# Mutating a minibinder against Mini-ribonuclease 3

The starting design is a 91-residue minibinder that rests two helices against Mini-ribonuclease 3 from Bacillota.

Target sequence: MRTYSPITLAFVGDAVYELLVRQYIAQHMNAPANKLHLKAVERVCCTFQSQAFARIEPVLTQEEADVFRRGRNSSTQRVPKHAKPVEYRRATGVEALFGYLYLKGDNQRIEELFARMMEDEGKTDSDSAQEKDNAQSHE

Starting binder sequence: SPDGPMTLRERALFLILSVKPMRMVREYEASGGDEDALEEMIAALYGTVLSLRELATPEEARRIVRALLNRVSAATGVSVDELRRRIRAMQ

All structures and outcomes described here are computed predictions, with no experimental measurement behind them.

On the binder's first helix, Ile16 lies against target Val12 and Tyr102, Val19 meets target Ala15, and Arg23 forms salt bridges with target Asp14 and Glu18. Binder Leu17, Lys20 and Pro21 gather around target Phe11, joined by Thr48 from the second helix. Also on that second helix, Ser51, Glu54 and Leu55 cover a patch formed by target Tyr4, Ser5 and Thr8, while Glu39 pairs with target Arg78.

Each variant is made from, and compared with, the best design so far, called the current lead.

## Glu54Arg

Binder Glu54 sits against target Tyr4 and Ser5, hydrogen bonding to the Ser5 backbone and the side chains of Ser5 and Thr8. This variant replaces it with arginine.

Predicted binding is much weaker, and the binder can no longer be placed reliably. A carboxylate can accept hydrogen bonds from backbone amides and hydroxyls, whereas arginine is a donor, so the mutation probably dismantles this network. The starting design remains the lead.

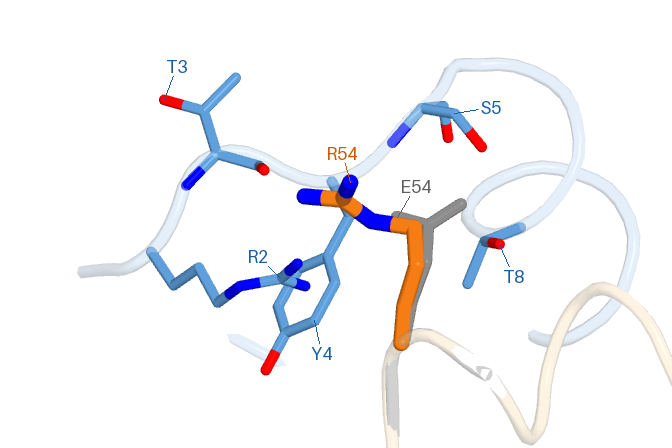
Glu54Arg beside target Arg2, Thr3, Tyr4, Ser5 and Thr8, with the old side chain in gray, the new one in orange and target residues in blue. Only one of the repeated predictions is pictured each time, with dashes for its possible hydrogen bonds; a bond that most other predictions lack is treated as absent in the text.

## Glu40Lys/Leu55Lys

Two lysines enter the binder's second helix. Glu40 only grazes target Arg78, while Leu55 rests on target Tyr4 and Thr8.

Predicted affinity falls sharply, and neither mutation is kept. There is no trustworthy structure to inspect. Lysine may be a poor substitute for leucine's nonpolar surface, or a positive charge near target Arg78 may be unfavorable, but the two effects cannot be separated.

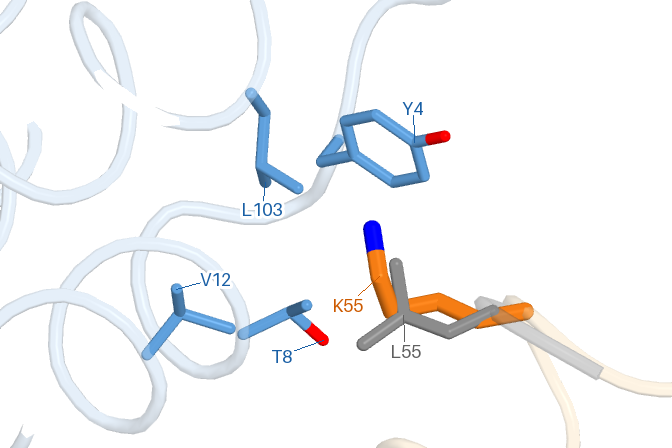
Leu55Lys with target Tyr4, Thr8, Val12 and Leu103.

## Ala44Tyr

Binder Ala44, on the second helix, just reaches target Phe11. Tyrosine extends its methyl group into a full aromatic side chain.

The modelled interaction gets stronger, making this variant the current lead. Tyr44 lies against target Phe11, and the binder shifts. Its Leu8, Arg11 and Ala12 gain contacts with target Gly105, Tyr102 and Val12, respectively, while its Ile16, Leu17 and Val19 lose theirs with target Val12, Phe11 and Ala15. Better coverage of the phenyl ring is a likely reason for the gain, although the repositioning may also contribute.

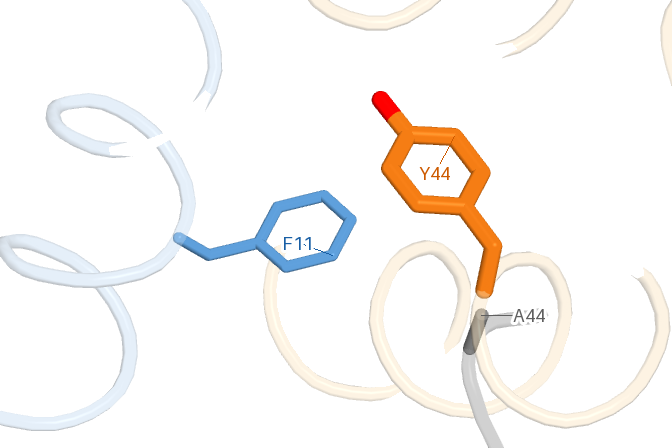
Ala44Tyr next to target Phe11.

## Ala12Gly/Glu54Arg

Binder Ala12, which touches target Val12 and Tyr102, becomes glycine. Arginine again replaces binder Glu54, which in this lead retains its hydrogen bonds to target Ser5 and Thr8 and makes another, through its backbone, to target Arg2.

The pair is predicted to destabilize the complex severely, leaving its arrangement uncertain, and is discarded. Glu54Arg was very damaging alone and could account for this. Glycine tends to loosen helices, but its share here is unknown.

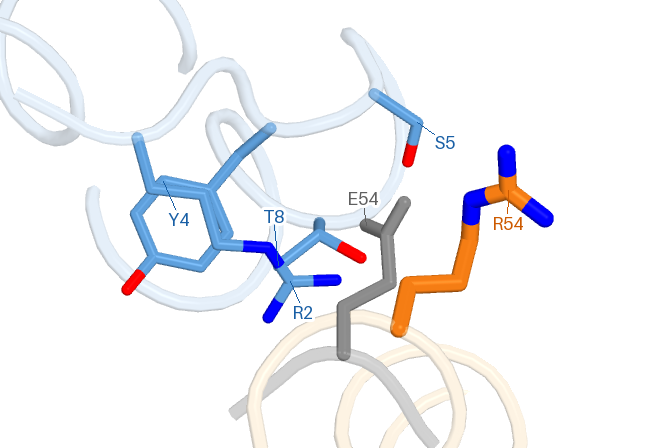
Glu54Arg with target Arg2, Tyr4, Ser5 and Thr8.

## Tyr46Arg

Arginine replaces Tyr46, a residue on the binder's second helix with no consistent target contact.

Predicted binding is far weaker, with no dependable placement of the binder, so the lead is unchanged. Interface contacts do not explain this. One possibility is that the tyrosine supports the binder's own fold.

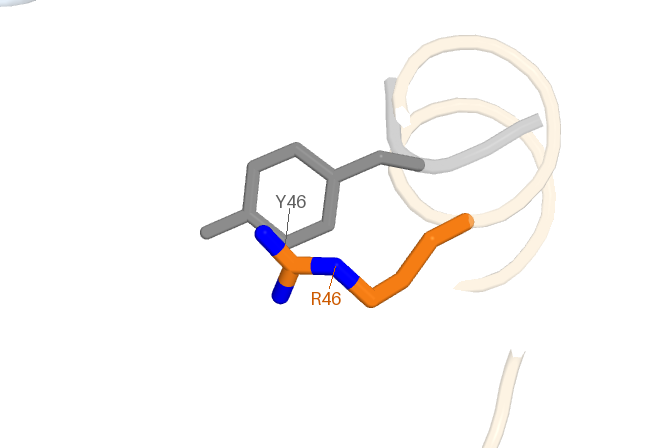
Tyr46Arg, with no target residue near enough to show.

## Ser51Thr

In the current lead, binder Ser51 touches target Phe11. Threonine keeps the hydroxyl and adds a methyl group.

Predicted affinity rises, and Ser51Thr joins Ala44Tyr in the lead. Thr51 still meets target Phe11, while binder Leu55 loses a contact with target Val12. The contacts offer no clear explanation, though the extra methyl may fit more snugly beside the ring.

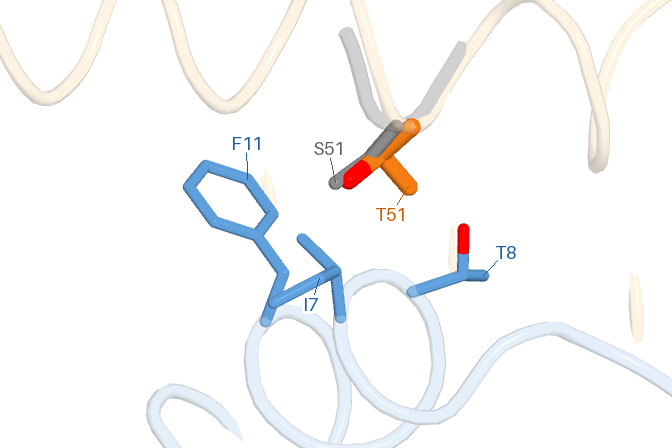
Ser51Thr among target Ile7, Thr8 and Phe11.

## Glu29Arg

This mutation reverses the charge of Glu29, which sits on the binder's first helix without steadily touching the target.

The modelled interaction gets weaker, and the variant is set aside. Arg29 makes no lasting target contact either, so any cause is presumably indirect, such as a changed distribution of charge on the binder.

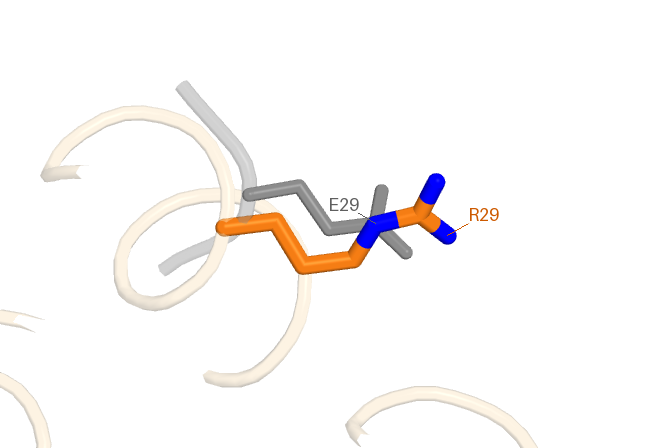
Glu29Arg, with no target residue within drawing range.

## Tyr44Met

Binder Tyr44, lying against target Phe11, is exchanged for flexible, nonpolar methionine.

Predicted affinity drops steeply, and the lead keeps its tyrosine. No convincing bound structure emerges. Hydrophobic character alone seems insufficient here, perhaps because a broad, rigid ring covers target Phe11 better than a slender chain can.

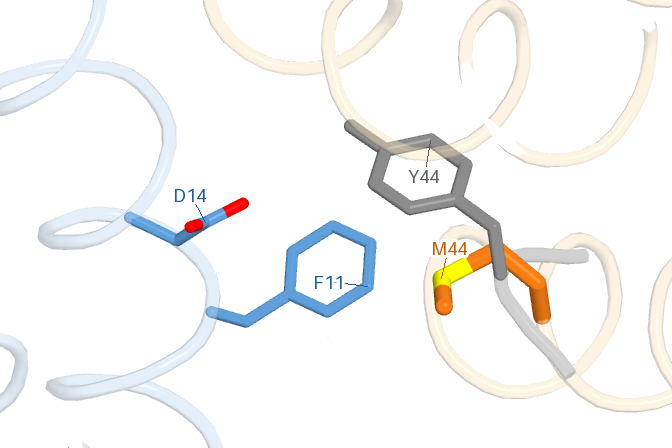
Tyr44Met beside target Phe11 and Asp14.

## Leu8Ala/Glu29Arg

Binder Leu8, which touches target Gly105, is shortened to alanine. Binder Glu29, still without a steady target partner, again becomes arginine.

Together they are predicted to stabilize the complex, and both are carried forward. Neither new residue contacts the target consistently, but the first helix engages it differently. Binder Arg9 gains a hydrogen bond to target Tyr4, the backbone of binder Ala12 gains one to target Tyr102, and binder Ile16 reaches target Ala15. Binder Arg11 and Leu15 leave target Tyr102, and Leu15 also leaves target Val16.

Because Glu29Arg alone was unfavorable in the same lead, the benefit probably depends on Leu8Ala, which may let the helix settle more comfortably. Leu8Ala is not tested by itself, however.

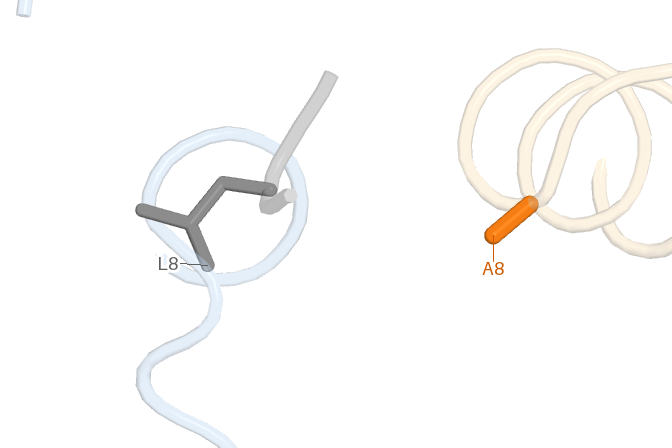
Leu8Ala, with no target residue close enough to appear.

## Glu54Lys

Lysine now replaces binder Glu54, which lies against target Tyr4, Ser5 and Thr8 and hydrogen bonds to the latter two.

The modelled interaction becomes much weaker, the binder's position is unresolved, and the glutamate stays. Like arginine, lysine is positively charged and cannot accept these hydrogen bonds, which suggests a shared cause.

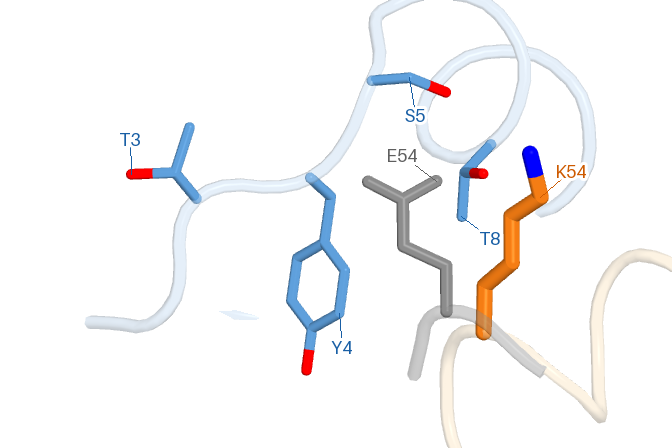
Glu54Lys near target Thr3, Tyr4, Ser5 and Thr8.

## Arg23Tyr

Binder Arg23 forms a salt bridge with target Glu18 in the current lead. Tyrosine puts an uncharged ring in its place.

Predicted binding is essentially unchanged, so the lead retains arginine. Tyr23 rests against target Arg22 instead. Elsewhere, binder Arg9 loses its hydrogen bond to target Tyr4, and binder Ile16 loses touch with target Leu19. The new contact may offset these losses, or the original salt bridge may contribute little.

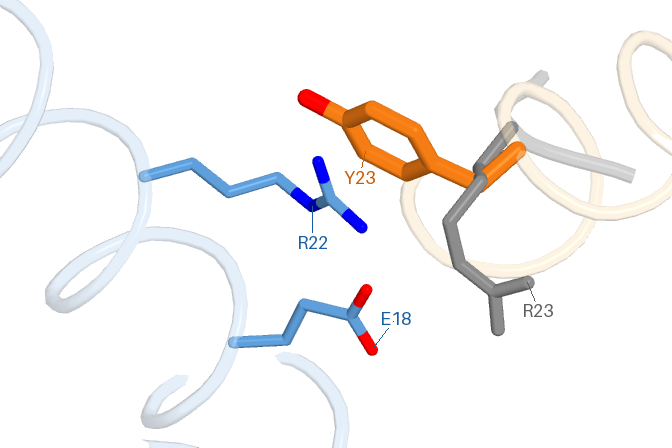
Arg23Tyr with target Glu18 and Arg22.

## Glu54Leu

Leucine, roughly similar in size but nonpolar, replaces binder Glu54, the hydrogen-bonding partner of target Ser5 and Thr8.

A large fall in predicted affinity follows, without a reliable model of the complex, and the variant is dropped. Leucine adds no positive charge, so that charge cannot be the whole explanation at this position. Arginine, lysine and leucine all remove the carboxylate, and its loss is the likeliest common cause.

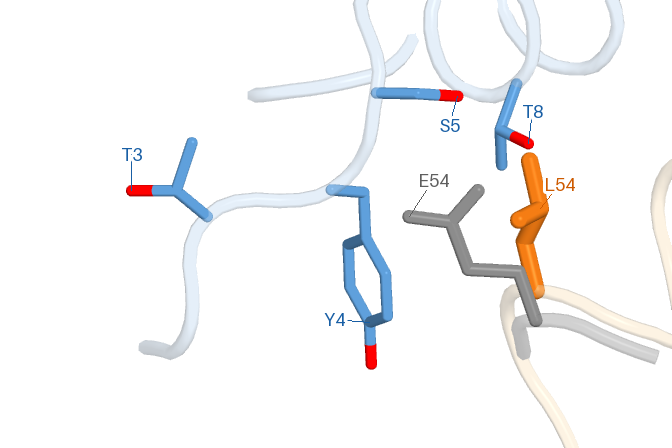
Glu54Leu alongside target Thr3, Tyr4, Ser5 and Thr8.

## Tyr44Ala

This variant returns binder Tyr44, still against target Phe11, to the original alanine while keeping the lead's other mutations.

The reversal is predicted to destabilize the complex greatly, so tyrosine stays. Ala44 only brushes target Phe11. Some starting contacts return: binder Val19 with target Ala15, binder Lys20 with target Phe11, and the salt bridge from binder Arg23 to target Asp14. However, the hydrogen bonds to target Tyr4 and Tyr102 disappear, as does binder Ile16's contact with target Leu19. The ring thus appears both to cover Phe11 and to help position the binder's first helix.

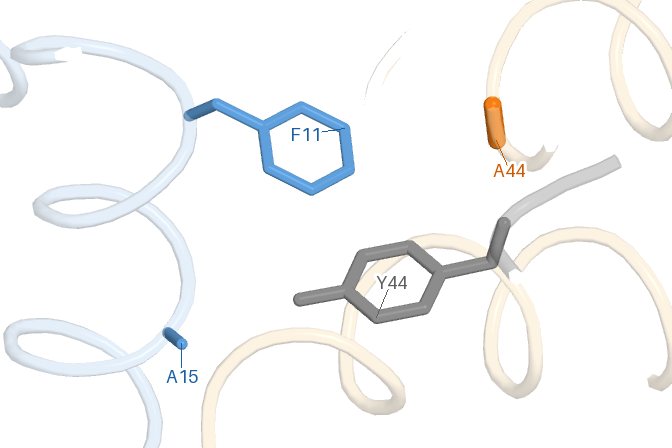
Tyr44Ala beside target Phe11 and Ala15.

## Ile16Ala

Binder Ile16 nestles among target Ala15, Val16, Leu19 and Tyr102. Alanine trims it to a methyl group.

Predicted binding weakens greatly, and no well-defined complex results. Alanine is probably too small to cover this hydrophobic patch, so the lead keeps isoleucine.

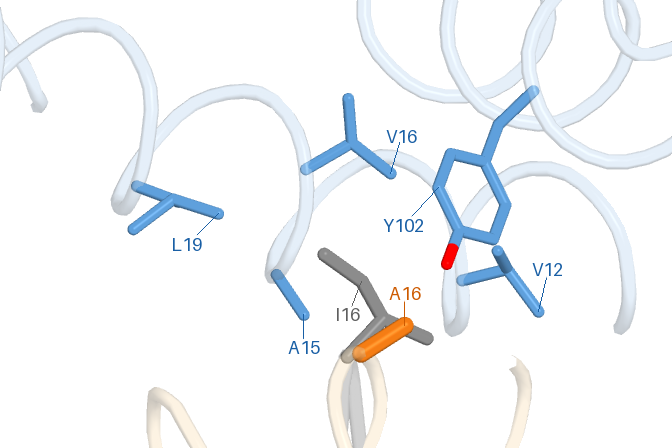
Ile16Ala among target Val12, Ala15, Val16, Leu19 and Tyr102.

## Ala12Val

Binder Ala12 hydrogen bonds through its backbone to target Tyr102. Valine adds two methyl groups close to that backbone.

The modelled interaction is far weaker, with the binder's placement in doubt, and the mutation is rejected. Valine has the same backbone groups, but its branched side chain may prevent a close approach to target Tyr102. It is also less suited to helices than alanine.

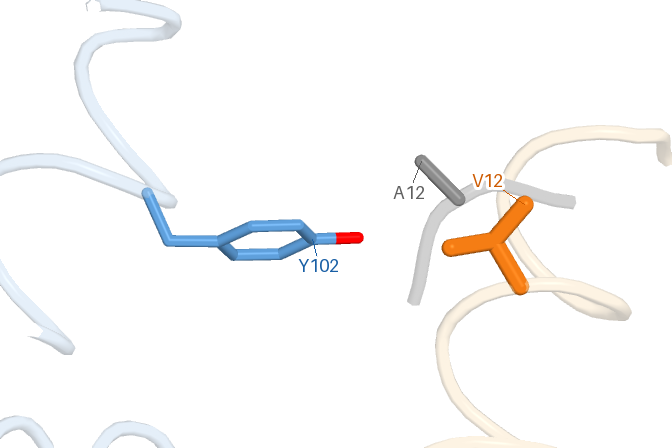
Ala12Val next to target Tyr102.

## Lys20Tyr

Tyrosine replaces binder Lys20, which now lies along target Asp14, Ala15 and Glu18 and forms salt bridges with both acids.

Predicted affinity falls a long way, and lysine is retained. The new contacts cannot be read with confidence, but a neutral ring would forfeit the charge pairing and might crowd the target helix. The contrast with Arg23Tyr suggests that position 20 is the more important partner for this acidic patch.

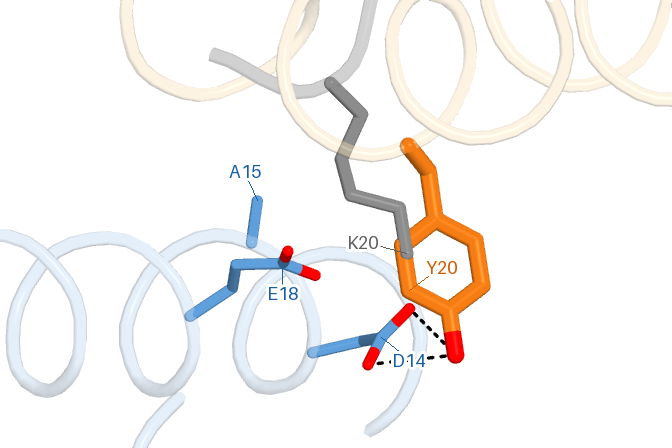
Lys20Tyr with target Asp14, Ala15 and Glu18.

## Arg9Val

Binder Arg9, which hydrogen bonds to target Tyr4, becomes the short, nonpolar valine.

Predicted binding is weaker, and the lead stands. Val9 only skims target Tyr4 and Leu103, and the binder shifts. Its Ala8, Arg11 and Leu15 meet target Leu103, Tyr102 and Ala15, respectively, but its Ala12 loses the hydrogen bond to target Tyr102 and its Ile16 leaves target Ala15 and Val16. Arginine's long polar reach may help keep the first helix aligned.

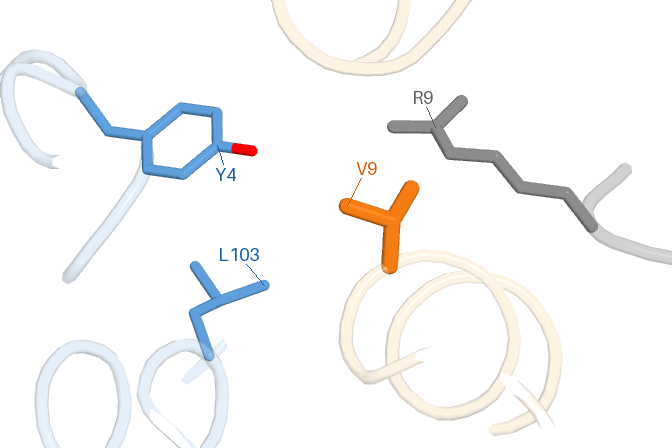
Arg9Val near target Tyr4 and Leu103.

## The final design: Leu8Ala/Glu29Arg/Ala44Tyr/Ser51Thr

The best design overall carries these four mutations. Its predicted binding is much stronger than that of the starting design, and its interface is modelled with confidence.

Final binder sequence: SPDGPMTARERALFLILSVKPMRMVREYRASGGDEDALEEMIAYLYGTVLTLRELATPEEARRIVRALLNRVSAATGVSVDELRRRIRAMQ

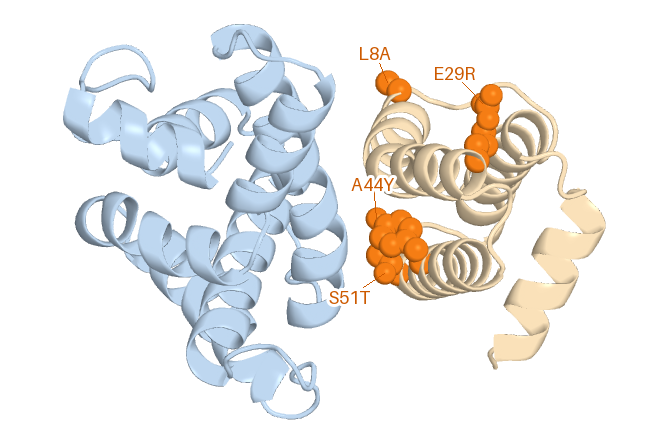
The whole final complex, with the target in pale blue, the binder in pale orange and side chains that differ from the start as orange spheres.

## What this target wants from a binder

On the binder's second helix, the predictions favor glutamate at position 54 to accept hydrogen bonds from target Ser5 and Thr8. They also favor tyrosine at 44 and threonine at 51, both against target Phe11. Binder Leu17 and Thr48 complete the contacts around that ring but are never varied, and binder Leu55, against target Tyr4, Thr8 and Leu103, is changed only as part of a pair.

On the first helix, they favor a substantial hydrophobic residue, isoleucine, at 16 for the patch around target Val16 and Tyr102, and lysine at 20 for target Asp14 and Glu18. Small alanine suits position 12 beside target Tyr102, and arginine at 9 supplies a hydrogen bond to target Tyr4. Alanine at 8 probably helps, while position 23 accepts either arginine or tyrosine.

The predictions argue against removing the binder's carboxylate at 54, its ring at 44 or its positive charge at 20, and against shrinking residue 16 or enlarging residue 12. They also favor keeping binder Tyr46 over arginine, so a position without steady target contact should not be assumed free to change.